# Editing a minibinder against the TIR domain of interleukin-1 receptor-like 2

The target is the TIR domain of human interleukin-1 receptor-like 2.

Target sequence: KLYDAYVLYPKPHKESQRHAVDALVLNILPEVLERQCGYKLFIFGRDEFPGQAVANVIDENVKLCRRLIVIVVPESLGFGLLKNLSEEQIAVYSALIQDGMKVILIELEKIEDYTVMPESIQYIKQKHGAIRWHGDFTEQSQCMKTKFWKTVRYHM

Starting binder sequence: HYRHKFRHLSRRARRRRIRRLERQLLETIEKIQKLIRRLISRRDKREIRKLLNIILRLINDLQDAEQ

A model of the two together, with the target as the first chain:
């Protein structure tokens, strides 16, 4: 596989959630998983080839990954590709059909009720569980030996 | 860059085509969701791949029709 993980993340409308997601996905994940651990990540907005349709980009690049990392916040619906379809749905469907694919679900905030989440996220939670992020984006939160990162690394 | 598949249609015909494509998309998504609820086997995975390929084609058609 060309990549160790595809990173699926929302762009929430709440500014505080957006800042937290962006910090985790664009700064902390690369620092810990790529620089410190040596994994190679695919992050949309960073790694895609120009000129491809978004849905095809997602399917094609998830197929190149060993893992799917899914970042969620409460009330996140992902980006809509069309009225009734989201990037999250394409990525999850593509991942589910791959033998040996493991999904790593990371909650940036506690999700009290998964029944309001998309059905694909509910399935992932049931099958793979979730890892709760408690970090505050300090240097301590960026240490690969913390309990959170040891758990993520175990599932890698 | 591919040619616009639906550019020959009138505005009314284009709207009807979009509604049909949206209905087909929703039906395909529902089929995948049912398979996911019971996902047990390689046969289910092969069927999900077929349905996902249909979804990808429908997305392209809808984007073309909406341009």
């Amino acid at each position: 596989k060309l990549y160790d993980a595809y990173v699926l993340y929302p762009k929430p409308h709440k500014e505080s959630q957006r800042h937290a997601v962006d910090a985790l996905v664009l700064n902390i994940l690369p620092e810990v998983l790529e620089r410190q651990c040596g994994y190679k990540l695919f992050i949309f907005g960073r790694d895609e080839f120009p000129g491809q349709a978004v849905a095809n980009v997602i399917d094609e690049n998830v197929k190149l990954c060993r893992r799917l990392i899914v970042i969620v916040v409460p009330e996140s619906l992902g980006f809509g590709l069309l009225k009734n379809l989201s990037e999250e749905q394409i990525a999850v469907y593509s991942a589910l059909i791959q033998d040996g694919m493991k999904v790593i679900l990371i909650e940036l905030e506690k999700i009290e009720d998964y029944t309001v989440m998309p059905e694909s996220i509910q399935y992932i939670k049931q099958k793979h569980g979730a890892i709760r992020w408690h970090g505050d984006f300090t240097e301590q939160s960026q240490c690969m030996k913390t309990k959170f990162w040891k758990t993520v690394r175990y599932h890698m | 860059h591919y040619r616009h598949k639906f550019r020959h249609l009138s505005r009314r015909a284009r709207r009807r085509r979009i509604r049909r494509l949206e209905r087909q998309l929703l039906e395909t998504i529902e089929k995948i969701q049912k398979l996911i609820r019971r996902l047990i086997s390689r046969r289910d995975k092969r069927e999900i791949r077929k349905l996902l390929n249909i979804i990808l084609r429908l997305i392209n058609d809808l984007q073309d029709a909406e341009q």

Nothing here is measured: every structure and outcome comes from a structure prediction model.

## 1. Mutant I36L, R37H, K45Q

Q: What do I36L, R37H and K45Q do to the interaction with the target?

A: Nothing notable; the predicted interaction holds. On the binder's first helix, L36 keeps target Y93 and L96 but loses Y123, and H37 gives up the salt bridge to target E119. On the second helix, Q45 replaces a salt bridge to target D99 with a hydrogen bond. The starting binder remains the parent sequence.

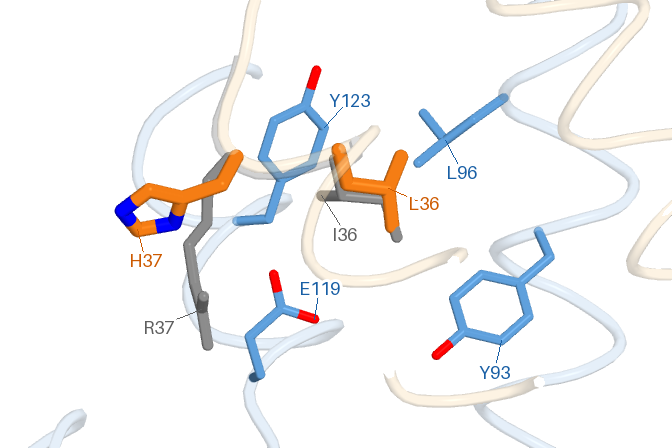
I36L and R37H, with old side chains in gray, new ones in orange, and target Y93, L96, E119 and Y123 in blue. In every panel, a dashed line is a polar contact in that particular model; a bond that most other predictions lack is treated as absent in the text.

## 2. Mutant L25I, L39G, I48A

Q: Are L25I, L39G and I48A predicted to strengthen or weaken binding?

A: Neither; predicted binding stays about the same. Binder position 25 shifts from target L85 to L82, trading one nonpolar partner for another. The loop edit L39G removes only a glancing contact, and the small A48 still reaches target I97. The edits are not kept.

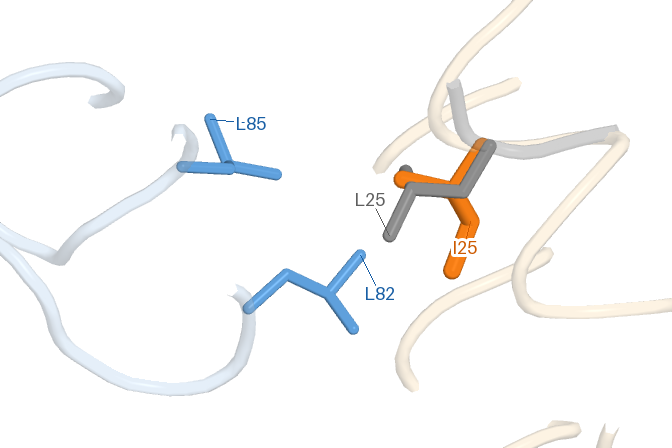
L25I beside target L82 and L85.

## 3. Mutant Q33D

Q: Is the Q33D mutant likely to gain or lose affinity?

A: Likely neither; predicted affinity holds. On the first helix, D33 stays against target E119 and adds a hydrogen bond to Y93, while binder I59 loses target L82. The new bond brings no net benefit here, and the parent sequence stands.

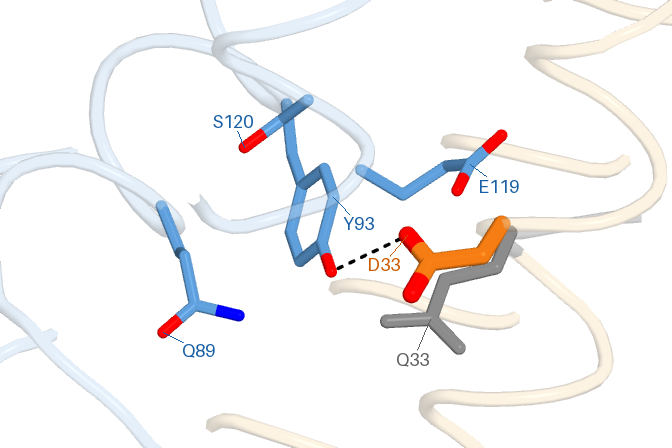
Q33D with target Q89, Y93, E119 and S120.

## 4. Mutant I29M

Q: What is the predicted effect of I29M on binding?

A: Negative. The longer methionine keeps target L85 and adds N84, but binder L25, Q33 and L62 lose their contacts with target L85, E119 and L82, respectively. Fitting it into this sequence may disturb the packing elsewhere. The edit is set aside.

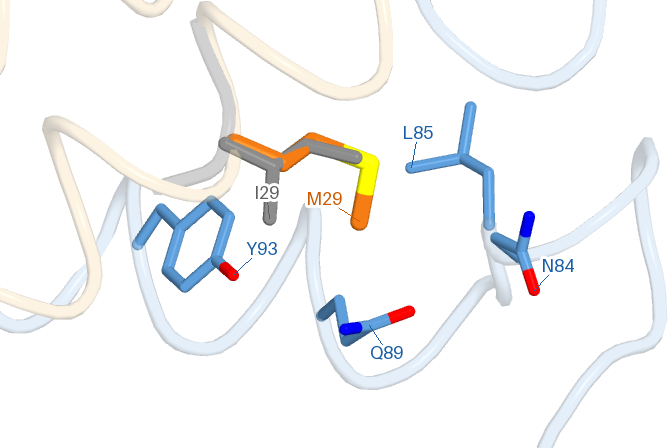
I29M among target N84, L85, Q89 and Y93.

## 5. Mutant I29M, I40F, L56I, I59V

Q: How do I29M, I40F, L56I and I59V change binding?

A: They boost predicted binding. In the binder's loop, I40 has no steady partner, whereas the aromatic F40 lies against target L96 and Y123. M29 now meets target S86 and Q89 as well as L85. On the second helix, I56 adds target I90, and the smaller V59 keeps only target A55.

Broader nonpolar packing may explain the gain, although no single edit can take the credit. Since I29M alone is unfavorable, its context evidently matters. This mutant becomes the parent sequence.

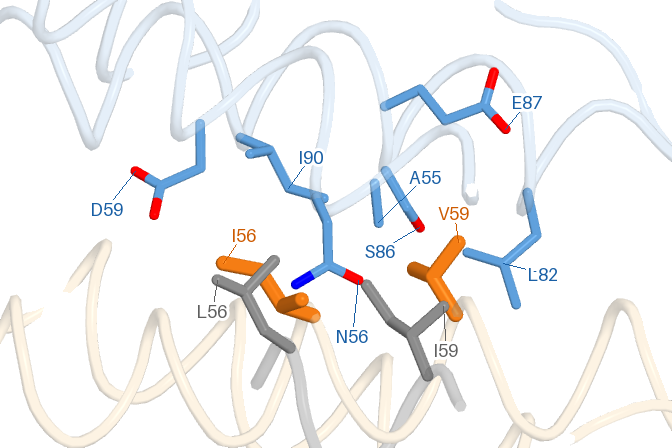
L56I and I59V with target A55, N56, D59, L82, S86, E87 and I90.

## 6. Mutant L25S, I32Y, L52R, I56M

Q: What do L25S, I32Y, L52R and I56M do to the interaction?

A: They loosen the predicted interaction greatly. Binder L52 rests on target I90, Y93 and S94. Arginine there leaves I90 and pairs with target D59, close to the positive K63, while binder R49 loses its own bridge to D59. S25 loses target S86, whereas Y32 and M56 keep the old partners. Competition for D59 and thinner packing are plausible causes. All four edits are dropped.

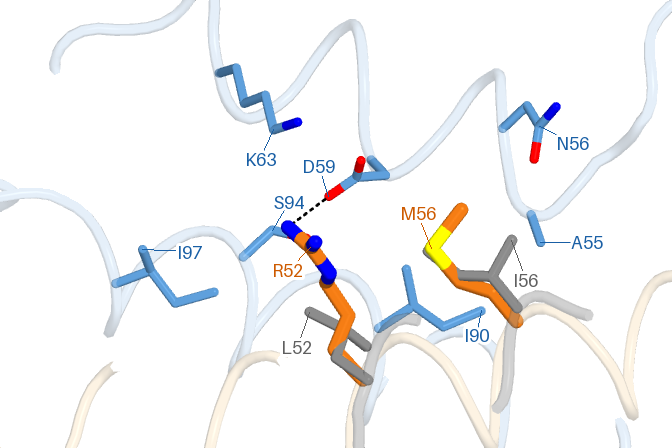
L52R and I56M with target A55, N56, D59, K63, I90, S94 and I97.

## 7. Mutant Q33D, L52N, I55L, I56K

Q: Are Q33D, L52N, I55L and I56K expected to strengthen or weaken binding?

A: Neither; computed binding is about level. N52 retains only target Y93, L55 preserves the packing on target I90 and Y93, and D33 hydrogen-bonds to that tyrosine. K56 keeps the isoleucine's contacts and takes over from binder R49 in bridging to target D59. Gains and losses may cancel, and the parent sequence is unchanged.

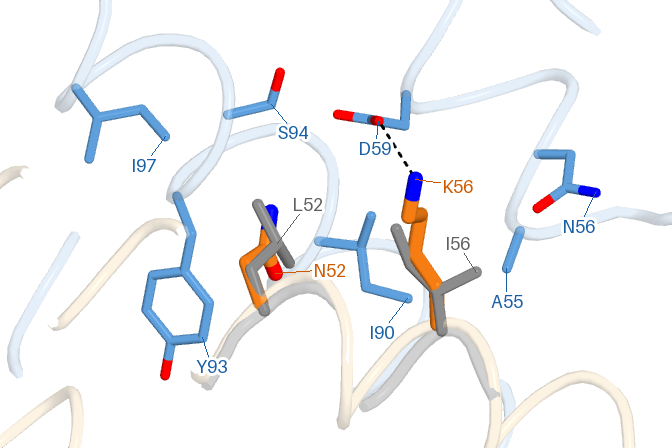
I56K and L52N with target A55, N56, D59, I90, Y93, S94 and I97.

## 8. Mutant L26M, K45M, L52M, Q63E

Q: Is the mutant with L26M, K45M, L52M and Q63E likely to gain or lose affinity?

A: It is predicted to lose affinity. M26 and M52 keep the leucines' partners, but the uncharged M45 only grazes target I97 and D99, and binder R42 picks up the D99 bridge. Binder E63 leaves target K83 and sits near the similarly negative E87. Either change in charge could contribute. The mutant is not kept.

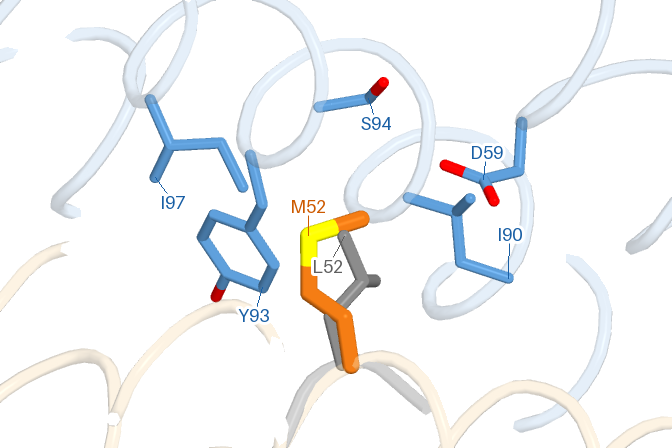
L52M with target D59, I90, Y93, S94 and I97.

## 9. Mutant L25S, L26V, Q33H, I56N

Q: What is the modelled effect of L25S, L26V, Q33H and I56N on binding?

A: Strongly negative. The binder cannot be placed reliably, so there are no new contacts to interpret. In the parent sequence, L25 and L26 cover target L82, Q33 meets target E119, and I56 touches target A55, D59 and I90. Losing nonpolar surface on both helices may be too costly. The parent sequence stays.

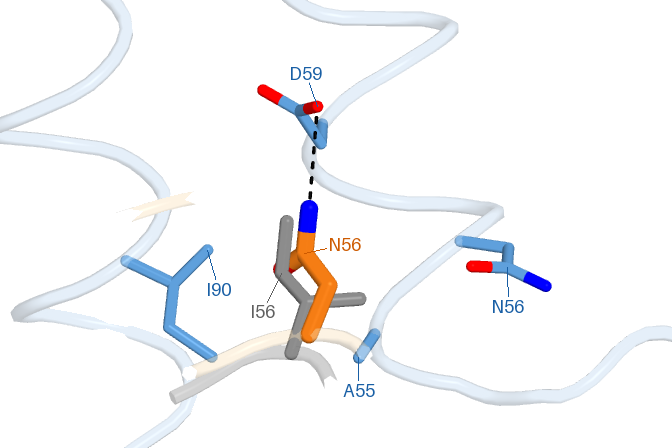
I56N with target A55, N56, D59 and I90.

## 10. Mutant R17V, R37A, N53R

Q: Briefly, how do R17V, R37A and N53R change binding?

A: They leave predicted binding as is. Binder positions 17 and 53 have no lasting target contact before or after. A37 loses the salt bridge to target E119, as H37 does in mutant 1, which suggests that this bridge is dispensable. None of the edits carries forward.

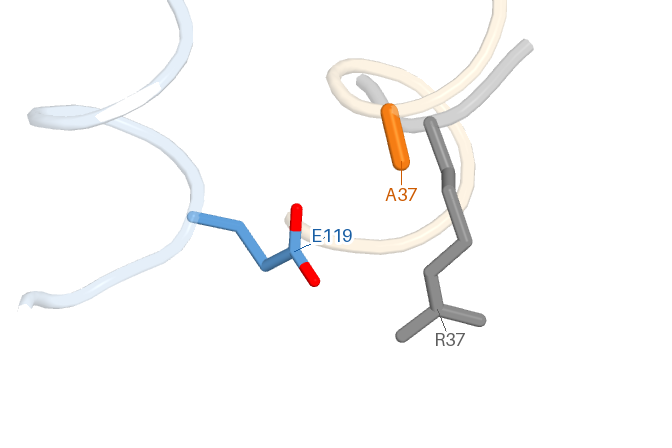
R37A beside target E119.

## 11. Mutant Q33D

Q: What does Q33D do to the interaction in the current parent sequence?

A: It tightens the predicted interaction. Aspartate again keeps target E119 and adds a hydrogen bond to Y93, whose hydroxyl suits a carboxylate. Binder I56 gains target N56, while binder M29 loses target L85. The same bond gives no advantage in mutant 3, so the benefit appears to depend on the edits from mutant 5, though the contacts do not show how. Q33D joins the parent sequence.

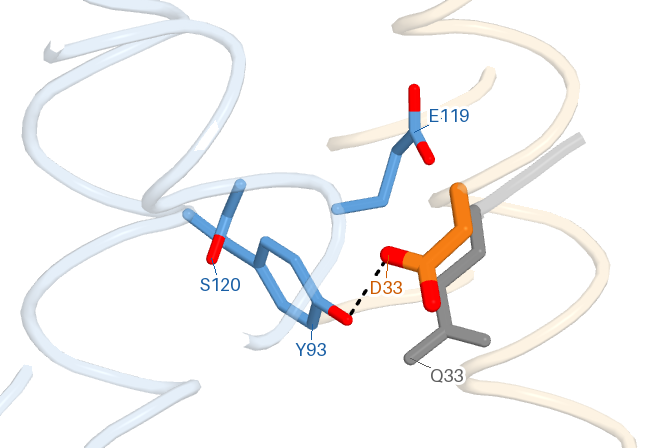
Q33D with target Y93, E119 and S120.

## 12. Mutant Y2R, D33E, I48A, D61E

Q: Are Y2R, D33E, I48A and D61E predicted to strengthen or weaken binding?

A: Neither; predicted binding hardly moves. The longer E33 hydrogen-bonds to target Q89, Y93 and S120 and to the backbone of E119 and S120. However, binder I36 loses target Y93 and binder F40 loses target Y123, so lost packing may offset the extra bonds. A48 keeps target I97, and binder positions 2 and 61 stay off the interface. The edits are left behind.

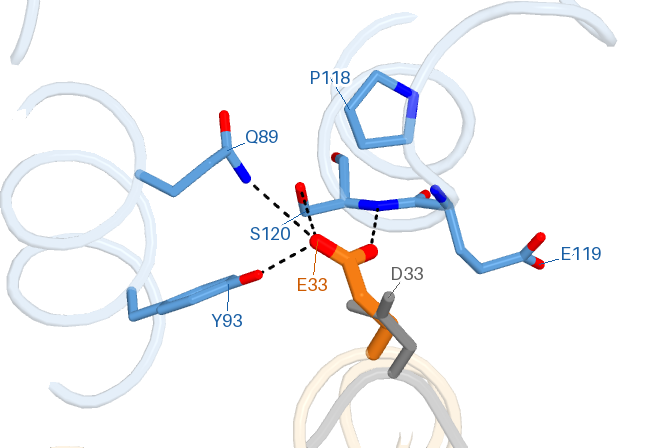
D33E with target Q89, Y93, P118, E119 and S120.

## 13. Mutant E22V, I48V, I56Y

Q: Is affinity likely to rise or fall with E22V, I48V and I56Y?

A: It is expected to fall. The bulky Y56 hydrogen-bonds to target D59 but gives up I90. V22 only brushes target L82, which binder L25 and L26 also lose, while V48 keeps target I97. The first helix seems to shift, but the responsible edit is unclear. The parent sequence stands.

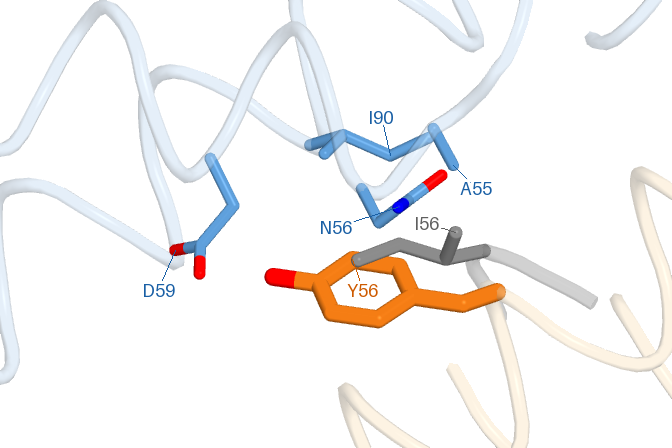
I56Y with target A55, N56, D59 and I90.

## 14. Mutant R37K

Q: What is the computed effect of R37K on binding?

A: Neutral. Lysine preserves the positive charge, the packing and the salt bridge with target E119. Earlier in the first helix, some contacts move from target L82 and S86 to L85 without apparent cost. The parent sequence keeps R37.

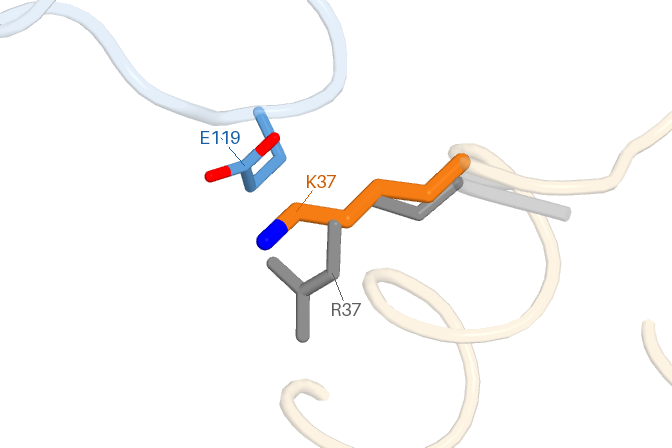
R37K beside target E119.

## 15. Mutant K45N

Q: How does K45N change binding?

A: It erodes predicted binding. The short, neutral asparagine still touches target I97 but loses the salt bridge to D99. Glutamine keeps a hydrogen bond there in the neutral mutant 1, and methionine has none in the unfavorable mutant 8, so a polar link from this position to target D99 appears to matter. Binder K45 stays.

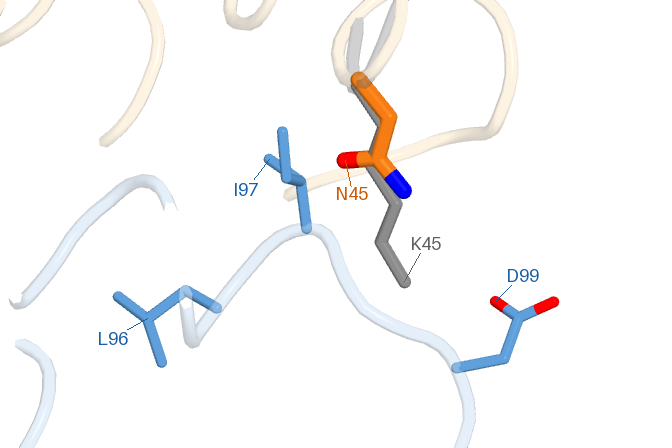
K45N with target L96, I97 and D99.

## 16. Mutant L39G, I48A, Q63E

Q: What do L39G, I48A and Q63E do to the interaction?

A: They tighten the modelled interaction. Near the end of the second helix, E63 trades a hydrogen bond to the backbone of target Q52 for a salt bridge with target K83. G39 has no steady contact, A48 keeps target I97, and binder L52 now reaches I97 too.

The new charge pair is a plausible cause, but it is not isolated, and E63 lies near target E87 instead in mutant 8. All three edits enter the parent sequence.

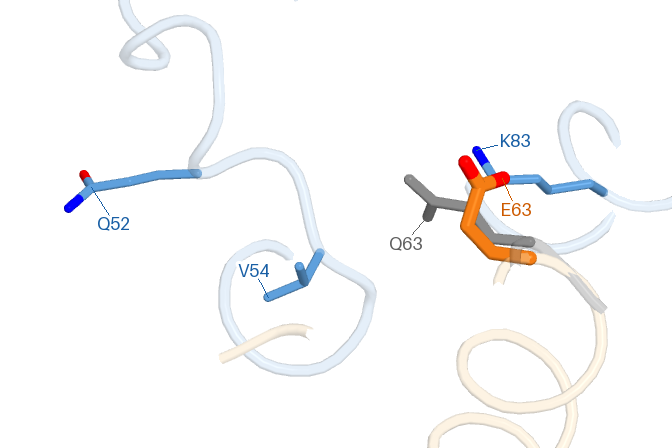
Q63E with target Q52, V54 and K83.

## 17. Mutant H1V

Q: Is H1V predicted to strengthen or weaken binding?

A: Neither; predicted binding stays about the same. The binder's first residue makes no steady contact as either histidine or valine, which probably explains the indifference. The edit is not kept.

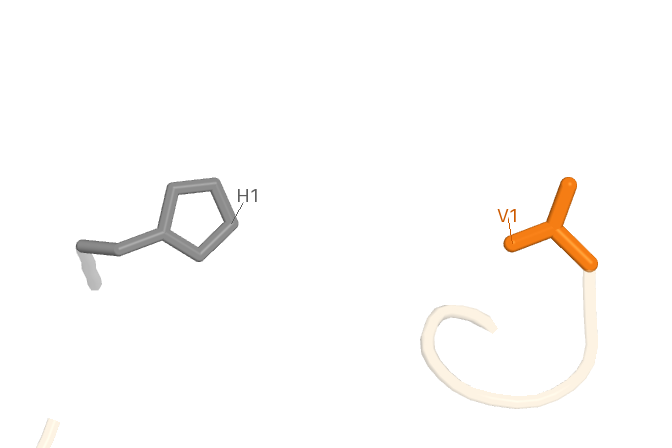
H1V, with the old binder laid onto the new pose and no target residue close enough to draw.

## What this target wants from a binder

The best design overall is mutant 16, which is predicted to bind far better than the start. It carries I29M, Q33D, L39G, I40F, I48A, L56I, I59V and Q63E.

Final binder sequence: HYRHKFRHLSRRARRRRIRRLERQLLETMEKIDKLIRRGFSRRDKREARKLLNIIIRLVNDLEDAEQ

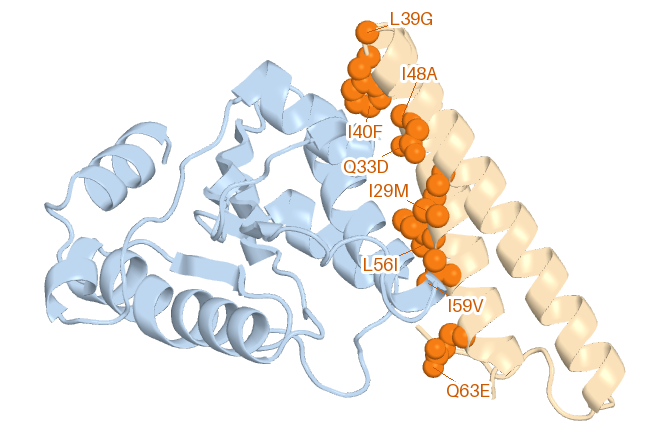
The final complex, with the target pale blue, the binder pale orange, and side chains that differ from the start as orange spheres.

The predictions favor a continuous nonpolar face on the binder. M29, I32, I36, L52 and I55 surround target Y93, while L25 and L26 cover target L82. The aromatic F40 lies on target L96, I97 and Y123, and the branched I56 spans target A55 and I90. Small side chains suffice at binder positions 48 and 59.

Around that face, they favor aspartate at binder position 33 for target Y93, lysine at 45 for target D99 and, less certainly, glutamate at 63 for target K83. Both acidic edits appear to depend on the surrounding sequence. The salt bridges from binder R37 and R49 seem dispensable.

The predictions argue against breaking the polar link from position 45 to target D99, and against making I29M alone. Serine at binder position 25, arginine at 52, and methionine, asparagine or tyrosine at 56 also warrant caution, although each appears only alongside other edits. Polar residues are not excluded outright, since N52 and K56 are tolerated together, but extra hydrogen bonds bring no predicted gain in the mutants that give up packing on target Y93 or I90 to form them.